# Recognition of L antigen family member 3 by a nanobody

The target, L antigen family member 3 from Obtectomera: MEEQLMNKLVLTIPFNNNEQAQLVSQVLNVDKEFKGSGIHRKICTDNSNLFVTFEGADYKKLRVSINALLKNVLLIVKTIKLFSTELKHA

The starting binder, a nanobody of 123 residues: QVQLVESGGGLVQAGGSLRLSCAASGRGIRVQLMGWFRQAPGKERESVAAIIMSSGYAHYADSVKGRFTISRDNSKNTVYLQMNSLKPEDTAVYYCAALLGVSGGSNRLGTYWGQGTQVTVSS

Co-folded model of the target and the binder:
Amino acid sequence: MEEQLMNKLVLTIPFNNNEQAQLVSQVLNVDKEFKGSGIHRKICTDNSNLFVTFEGADYKKLRVSINALLKNVLLIVKTIKLFSTELKHA
Amino acid sequence: QVQLVESGGGLVQAGGSLRLSCAASGRGIRVQLMGWFRQAPGKERESVAAIIMSSGYAHYADSVKGRFTISRDNSKNTVYLQMNSLKPEDTAVYYCAALLGVSGGSNRLGTYWGQGTQVTVSS
């Protein structure tokens, strides 16, 4: 096994239901220009969970990418709630 | 530098129509979601409509369903709000908002707002 420089991390982010997980995934997947220094990101949903897999050789860049994703998810959720009265049941 | 510019506001009689537009500009921007909010004097800001730029999936506040239509032009990073059958209750400052990222940065998304455009509907 030659290549042992890749780090792999999987985030599981739970939502209230499948619809919320899929909507957040849809907004995240609009990003067609994923330009990390060798960071690969894969996003999928299963039931009410969002799974995000990160792979890359540079652990510091992986940490930055993960933090950015988490902050992006929070912002997306806040933005969706702000645009949709049905999510909040105000 | 990211900038959202609204246009199309004005004075119109009840039952009339207006079309708002909002263009997002900036080097290397990737716009993921755009929409409109409004705020009448003495009231809280409320959502009006939003659209996912890639899919065209749109959401509307109940108070505007059937009267307002949101659409987008991805080549121009622009969203439009067609407002028909306007009522005095629609009088407000309308704000464009966008969720977008900038290429070559931290891959972080940001929320950006326009300066607002006044819509006044007279009875």

The site on the target is mostly helical. Its hydrophobic residues are L23, V27, V30, L75, I76, L82 and F83, accompanied by the polar Q26, N72 and T79 and the acidic E19 and E86. Target loops add D31, K32 and S84.

All structures and changes in binding described here are computed, not measured. Numbering runs sequentially along each chain, with no antibody scheme, and residues belong to the binder unless assigned to the target. Each mutant is compared with its parent sequence, the best design so far, and succeeds it only if predicted to bind better. The starting nanobody cannot be placed on the target with confidence.

## The binding loops and the helical face

Against the target, L99S in CDR3 makes for a worse predicted binder. The replacement exchanges a branched hydrocarbon for a small hydroxyl-bearing side chain. Lost hydrophobic surface is a plausible cause, but neither complex is defined well enough to identify a lost contact.

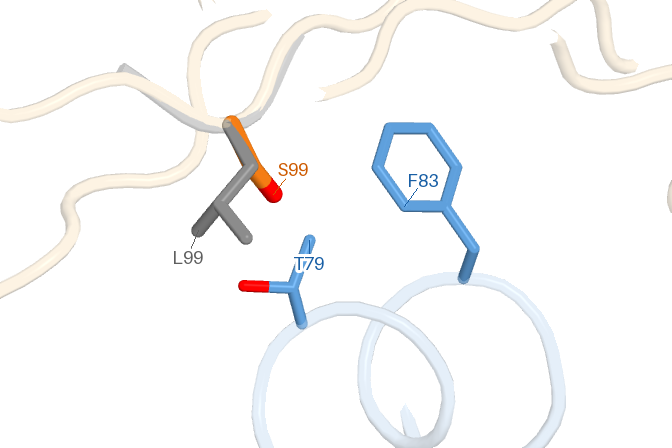
L99S near target T79 and F83, with the parent laid onto the mutant's pose, the old side chain gray, the new one orange and target residues blue. Throughout, dashed lines are the polar contacts of just the one model drawn; the text counts only contacts that most of the models share.

R108A, also in CDR3, is expected to leave affinity about where it is. The alanine only grazes target N72, and the arginine has no reliable placement for comparison. The long, positively charged side chain appears dispensable, and the parent sequence stands.

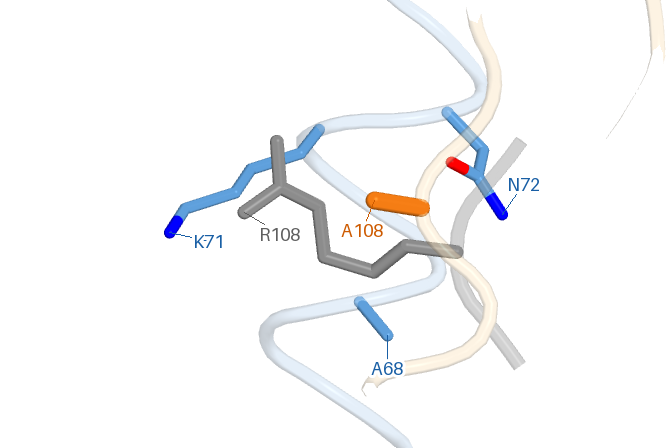
R108A with target A68, K71 and N72.

Introducing L33I into CDR1 and S103P into CDR3 keeps predicted affinity roughly level. One replacement moves a branch within a hydrophobic side chain, and the other restricts the loop backbone. The binding orientation remains uncertain, and neither is retained.

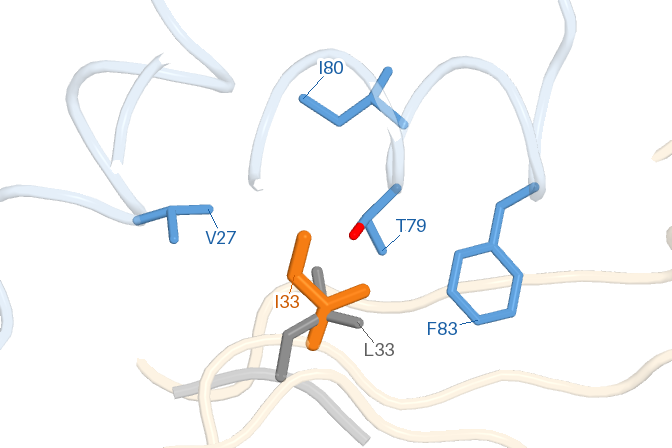
L33I with target V27, T79, I80 and F83.

For L33T together with A50E in CDR2, the computed outcome is negative for binding. Both put polar groups in place of hydrocarbon, which could be costly against a hydrophobic face. No dependable contacts are available to test that inference, and the two effects cannot be separated.

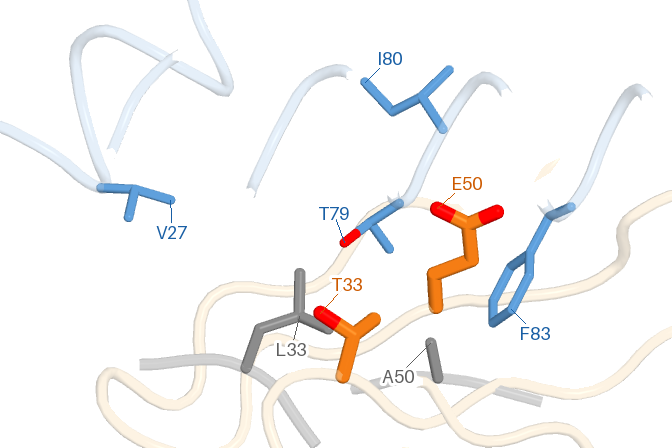
L33T and A50E with target V27, T79, I80 and F83.

L109F in CDR3 makes for an essentially unchanged binder in the prediction. Its geometry on the target is as unsettled as that of the parent sequence. The position seems to accept an aromatic hydrophobe in place of an aliphatic one without profiting from it, so leucine stays.

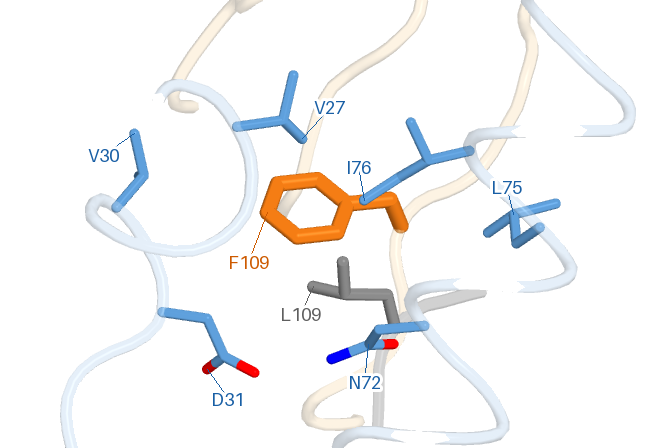
L109F among target V27, V30, D31, N72, L75 and I76.

T111W in CDR3 is expected to lower affinity for the target. A compact, beta-branched residue gives way to a large indole ring. The ring may be too bulky here, although no clash can be established without a trustworthy model of either complex.

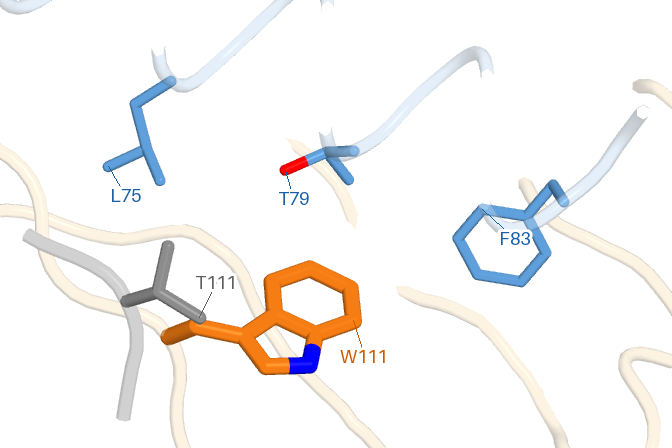
T111W with target L75, T79 and F83.

Introducing R30I into CDR1 and R108P into CDR3 leaves modelled affinity much the same. The arginines have no dependable placement in the parent sequence; in the mutant, I30 brushes target V30 and P108 finds no lasting partner. Removing both positive charges in this way brings no net benefit, and the pair is set aside.

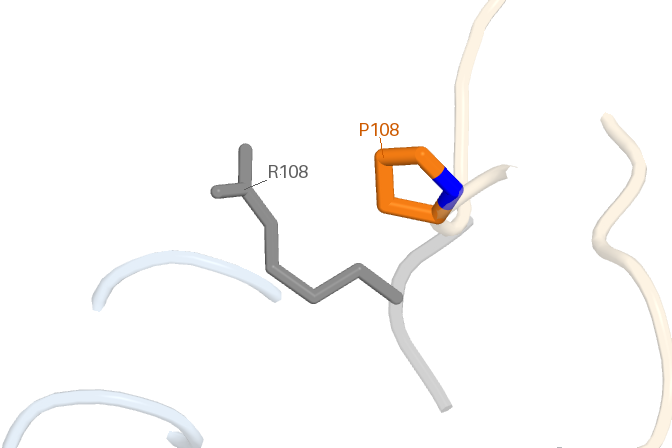
R108P, with the parent laid onto the mutant's pose and no target residue near enough to draw.

Computed against the parent sequence, L33K with L99P is unfavorable for binding. Two leucines are lost, one to a charged residue and one to a ring that constrains the backbone. The orientation is unresolved before and after, so contacts offer no explanation, though the result echoes the earlier losses involving these positions.

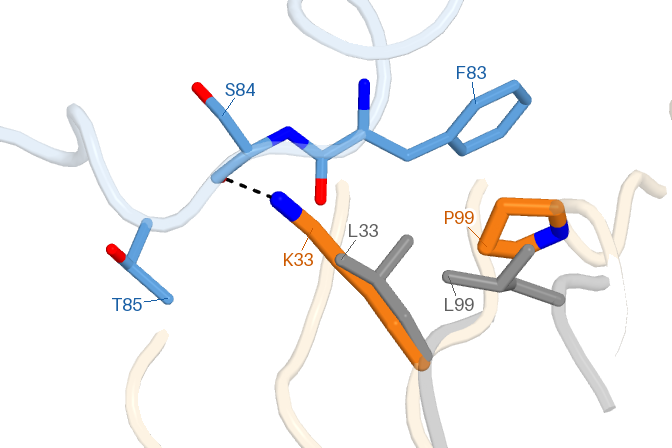
L33K and L99P near target F83, S84 and T85, with the parent laid onto the mutant's pose.

R108S yields a binder predicted to be neither better nor worse, again without a settled orientation. Serine, like alanine, stands in for arginine at no evident cost, which suggests that this side chain contributes little to recognition.

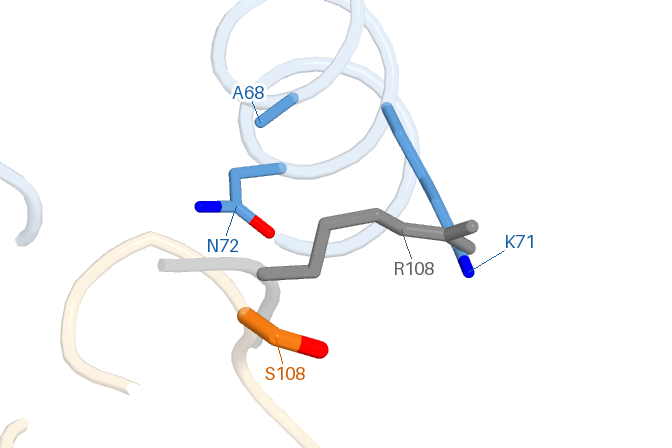
R108S with target A68, K71 and N72.

## Around target Q26, V27 and V30

I52H in CDR2 is expected to leave affinity intact. Whereas the isoleucine cannot be reliably located, the histidine lies against target L23 and Q26 and forms a hydrogen bond to the latter. That bond may only repay the cost of removing water from the polar groups. The starting design remains the parent sequence.

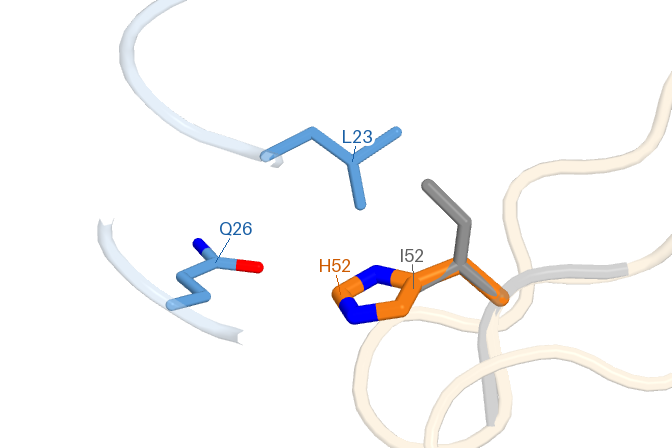
I52H beside target L23 and Q26, with the parent laid onto the mutant's pose.

Introducing Q32F into CDR1 raises predicted affinity by a large margin. With glutamine the complex is ill defined, while with phenylalanine it has a discernible arrangement in which the ring rests on target V27 and V30. These valines lie about one helical turn apart and offer a nonpolar patch, which a phenyl ring probably covers more favorably than an amide can. As the only replacement, Q32F accounts for the gain, and it enters the parent sequence.

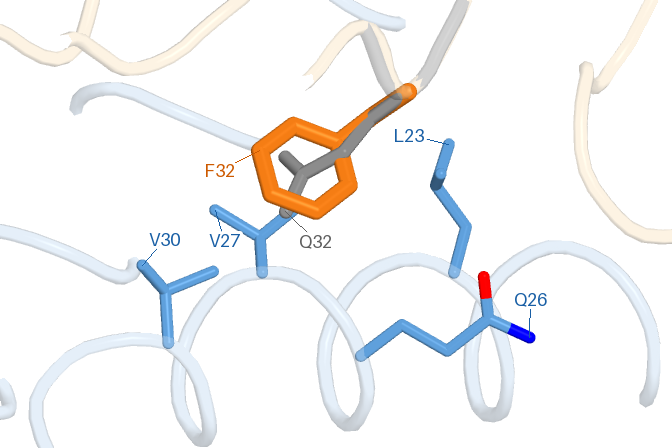
Q32F with target L23, Q26, V27 and V30, the parent laid onto the mutant's pose.

## The surface spanning target V30 and T79

For G101L and T111V, both in CDR3, the computed outcome is positive for binding. G101 has no persistent contact, whereas leucine reaches target V30, on the patch that F32 already occupies. T111 forms a hydrogen bond to target T79, and the similarly shaped valine trades that bond for packing against the same residue. Greater hydrophobic burial is a reasonable explanation, although the share of each replacement is unknown. Both are carried forward.

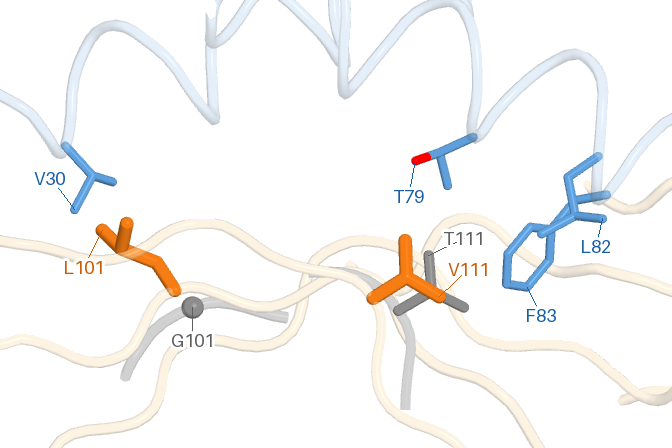
T111V and G101L with target V30, T79, L82 and F83.

L101F with V111I makes for a predicted binder on a par with the new parent sequence. Position 101 still meets target V30, and position 111 still meets target T79. The larger side chains acquire no new partners, suggesting that leucine and valine already cover the useful surface. The smaller pair is kept.

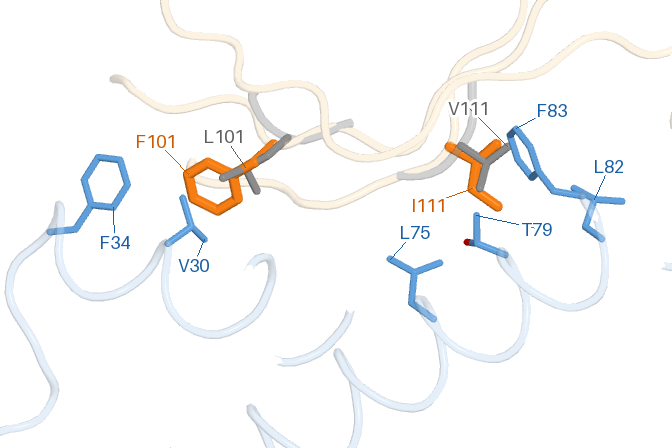
V111I and L101F with target V30, F34, L75, T79, L82 and F83.

R108K is expected to have little effect on affinity. Neither arginine nor lysine holds a steady contact with the target, which fits the indifference of this position to earlier replacements. Arginine remains.

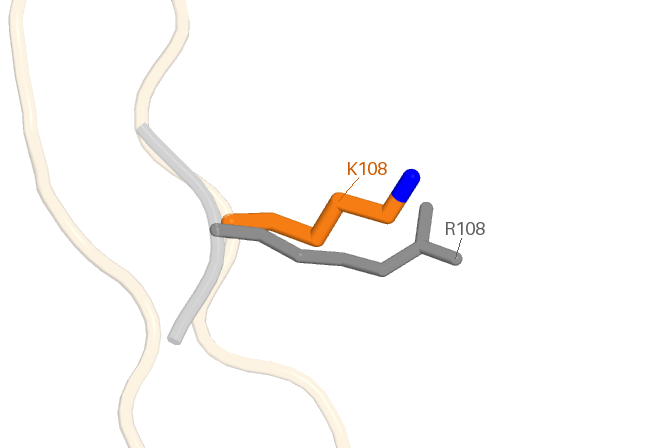
R108K, with no target residue close enough to be shown.

Introducing G35V into CDR1 and L99Y into CDR3 lowers predicted affinity sharply. In the parent sequence, G35 lies just within reach of target F83, and L99 sits against target I76 and T79. The mutant can no longer be positioned reliably. Both replacements add bulk, so crowding is a plausible cause, but either could be responsible. Neither is adopted.

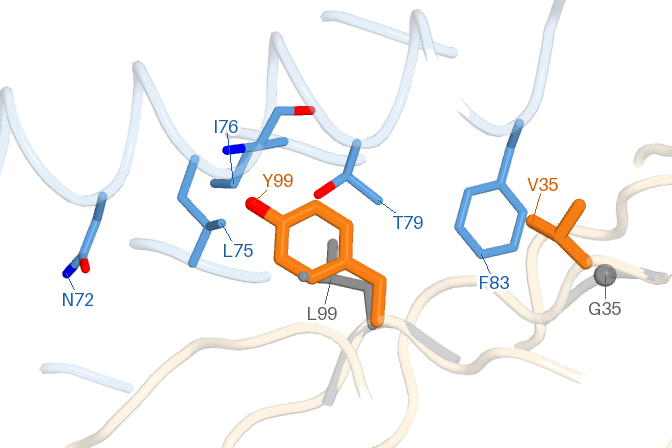
L99Y and G35V near target N72, L75, I76, T79 and F83, with the mutant laid onto the parent's pose.

## CDR1 and CDR3 at the target's valine patch

Computed against the parent sequence, R30S favors binding. Its own contact does not explain this, since serine, like arginine, only skims target V30. The differences appear elsewhere, as F32 extends its packing to target Q26 and L101 to target D31. A small side chain may let these neighbors settle more closely. The bulkier isoleucine brings no such gain, though it is tested with R108P and in an earlier parent sequence. R30S is carried forward.

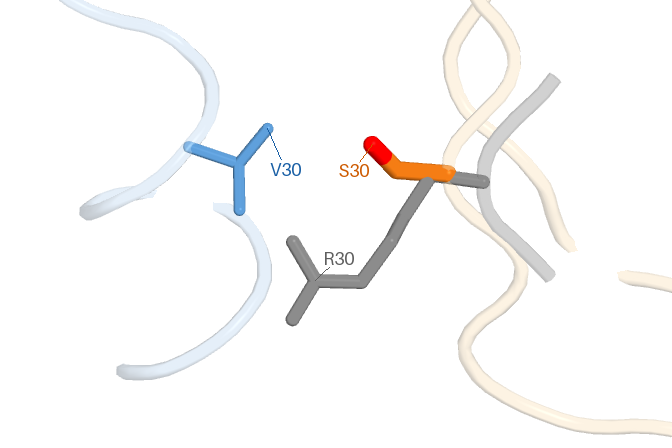
R30S beside target V30.

Against the target, F32Y with L109Q makes for a far worse predicted binder. F32 covers target Q26, V27 and V30, while L109 lies among target V27, N72, L75 and I76. Each new side chain retains only target V27. Elsewhere, L99 parts from target I76, and target D31 loses both its packing with L101 and its hydrogen bond to N107. New contacts of I52 with target L23 and V111 with target F83 do not compensate.

Both replacements bring polar groups to a largely nonpolar surface, and the cost of burying them may shift the whole interface. Their separate effects are unknown, and the parent sequence is retained.

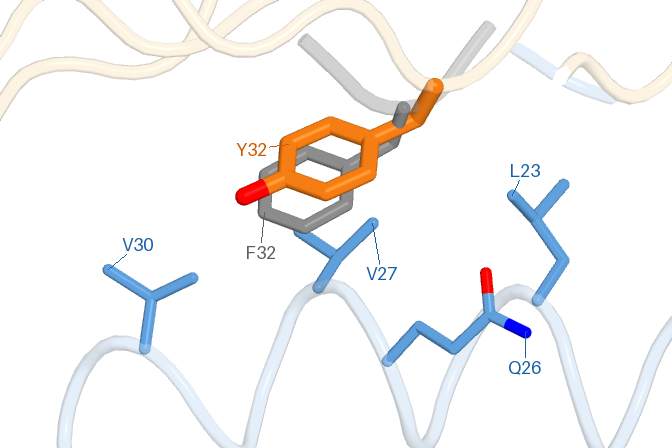
F32Y with target L23, Q26, V27 and V30.

## The assembled interface

The best design carries R30S, Q32F, G101L and T111V. It is predicted to bind far better than the starting nanobody, and its interface is modelled with moderate confidence.

Its sequence is: QVQLVESGGGLVQAGGSLRLSCAASGRGISVFLMGWFRQAPGKERESVAAIIMSSGYAHYADSVKGRFTISRDNSKNTVYLQMNSLKPEDTAVYYCAALLLVSGGSNRLGVYWGQGTQVTVSS

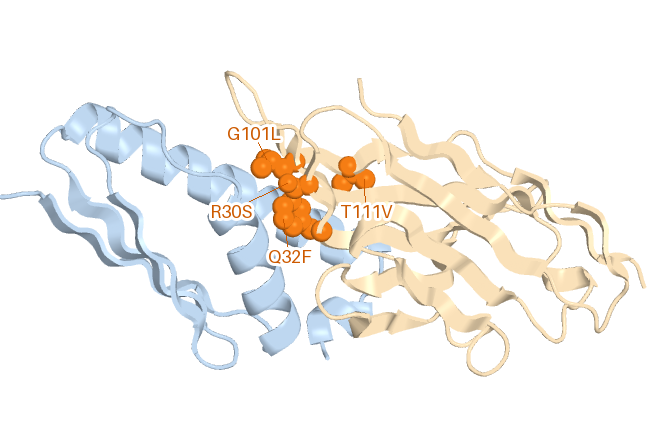
The whole final complex, with the target pale blue, the binder pale orange and side chains that differ from the start shown as orange spheres.

The predictions favor hydrophobic coverage of the target's helical face. The clearest case is phenylalanine at position 32, over target Q26, V27 and V30, with a small serine nearby at position 30. In CDR3, L101 adjoins target V30 and D31, L109 bridges from target V27 to N72, L75 and I76, and L99 and V111 converge on target T79. Aliphatic side chains of moderate size suffice at these four positions, with no evident advantage from phenylalanine at 101 or 109.

The rest of the modelled interface is inherited from the starting sequence and mostly untested. L33, A50, A97 and framework F37 surround target F83, while F37 and W113 meet target L82, and Y57 lies against target E19. Hydrogen bonds join S54 to target Q26, N107 to target D31, H59 to target S84 and S47 to the backbone of target F83. K65 forms a salt bridge with target E86, although D62 places a like charge close to that glutamate.

The predictions disfavor serine at 99 and tryptophan at 111. On the less specific evidence of paired replacements, they also argue against added polarity at 32, 33, 50 and 109, proline at 99, and extra bulk at 35 and 99. Position 108 is tolerant but offers no gain. The favored binder keeps well-fitted nonpolar side chains over the target's hydrophobic residues and reserves its polar groups for the polar residues around them.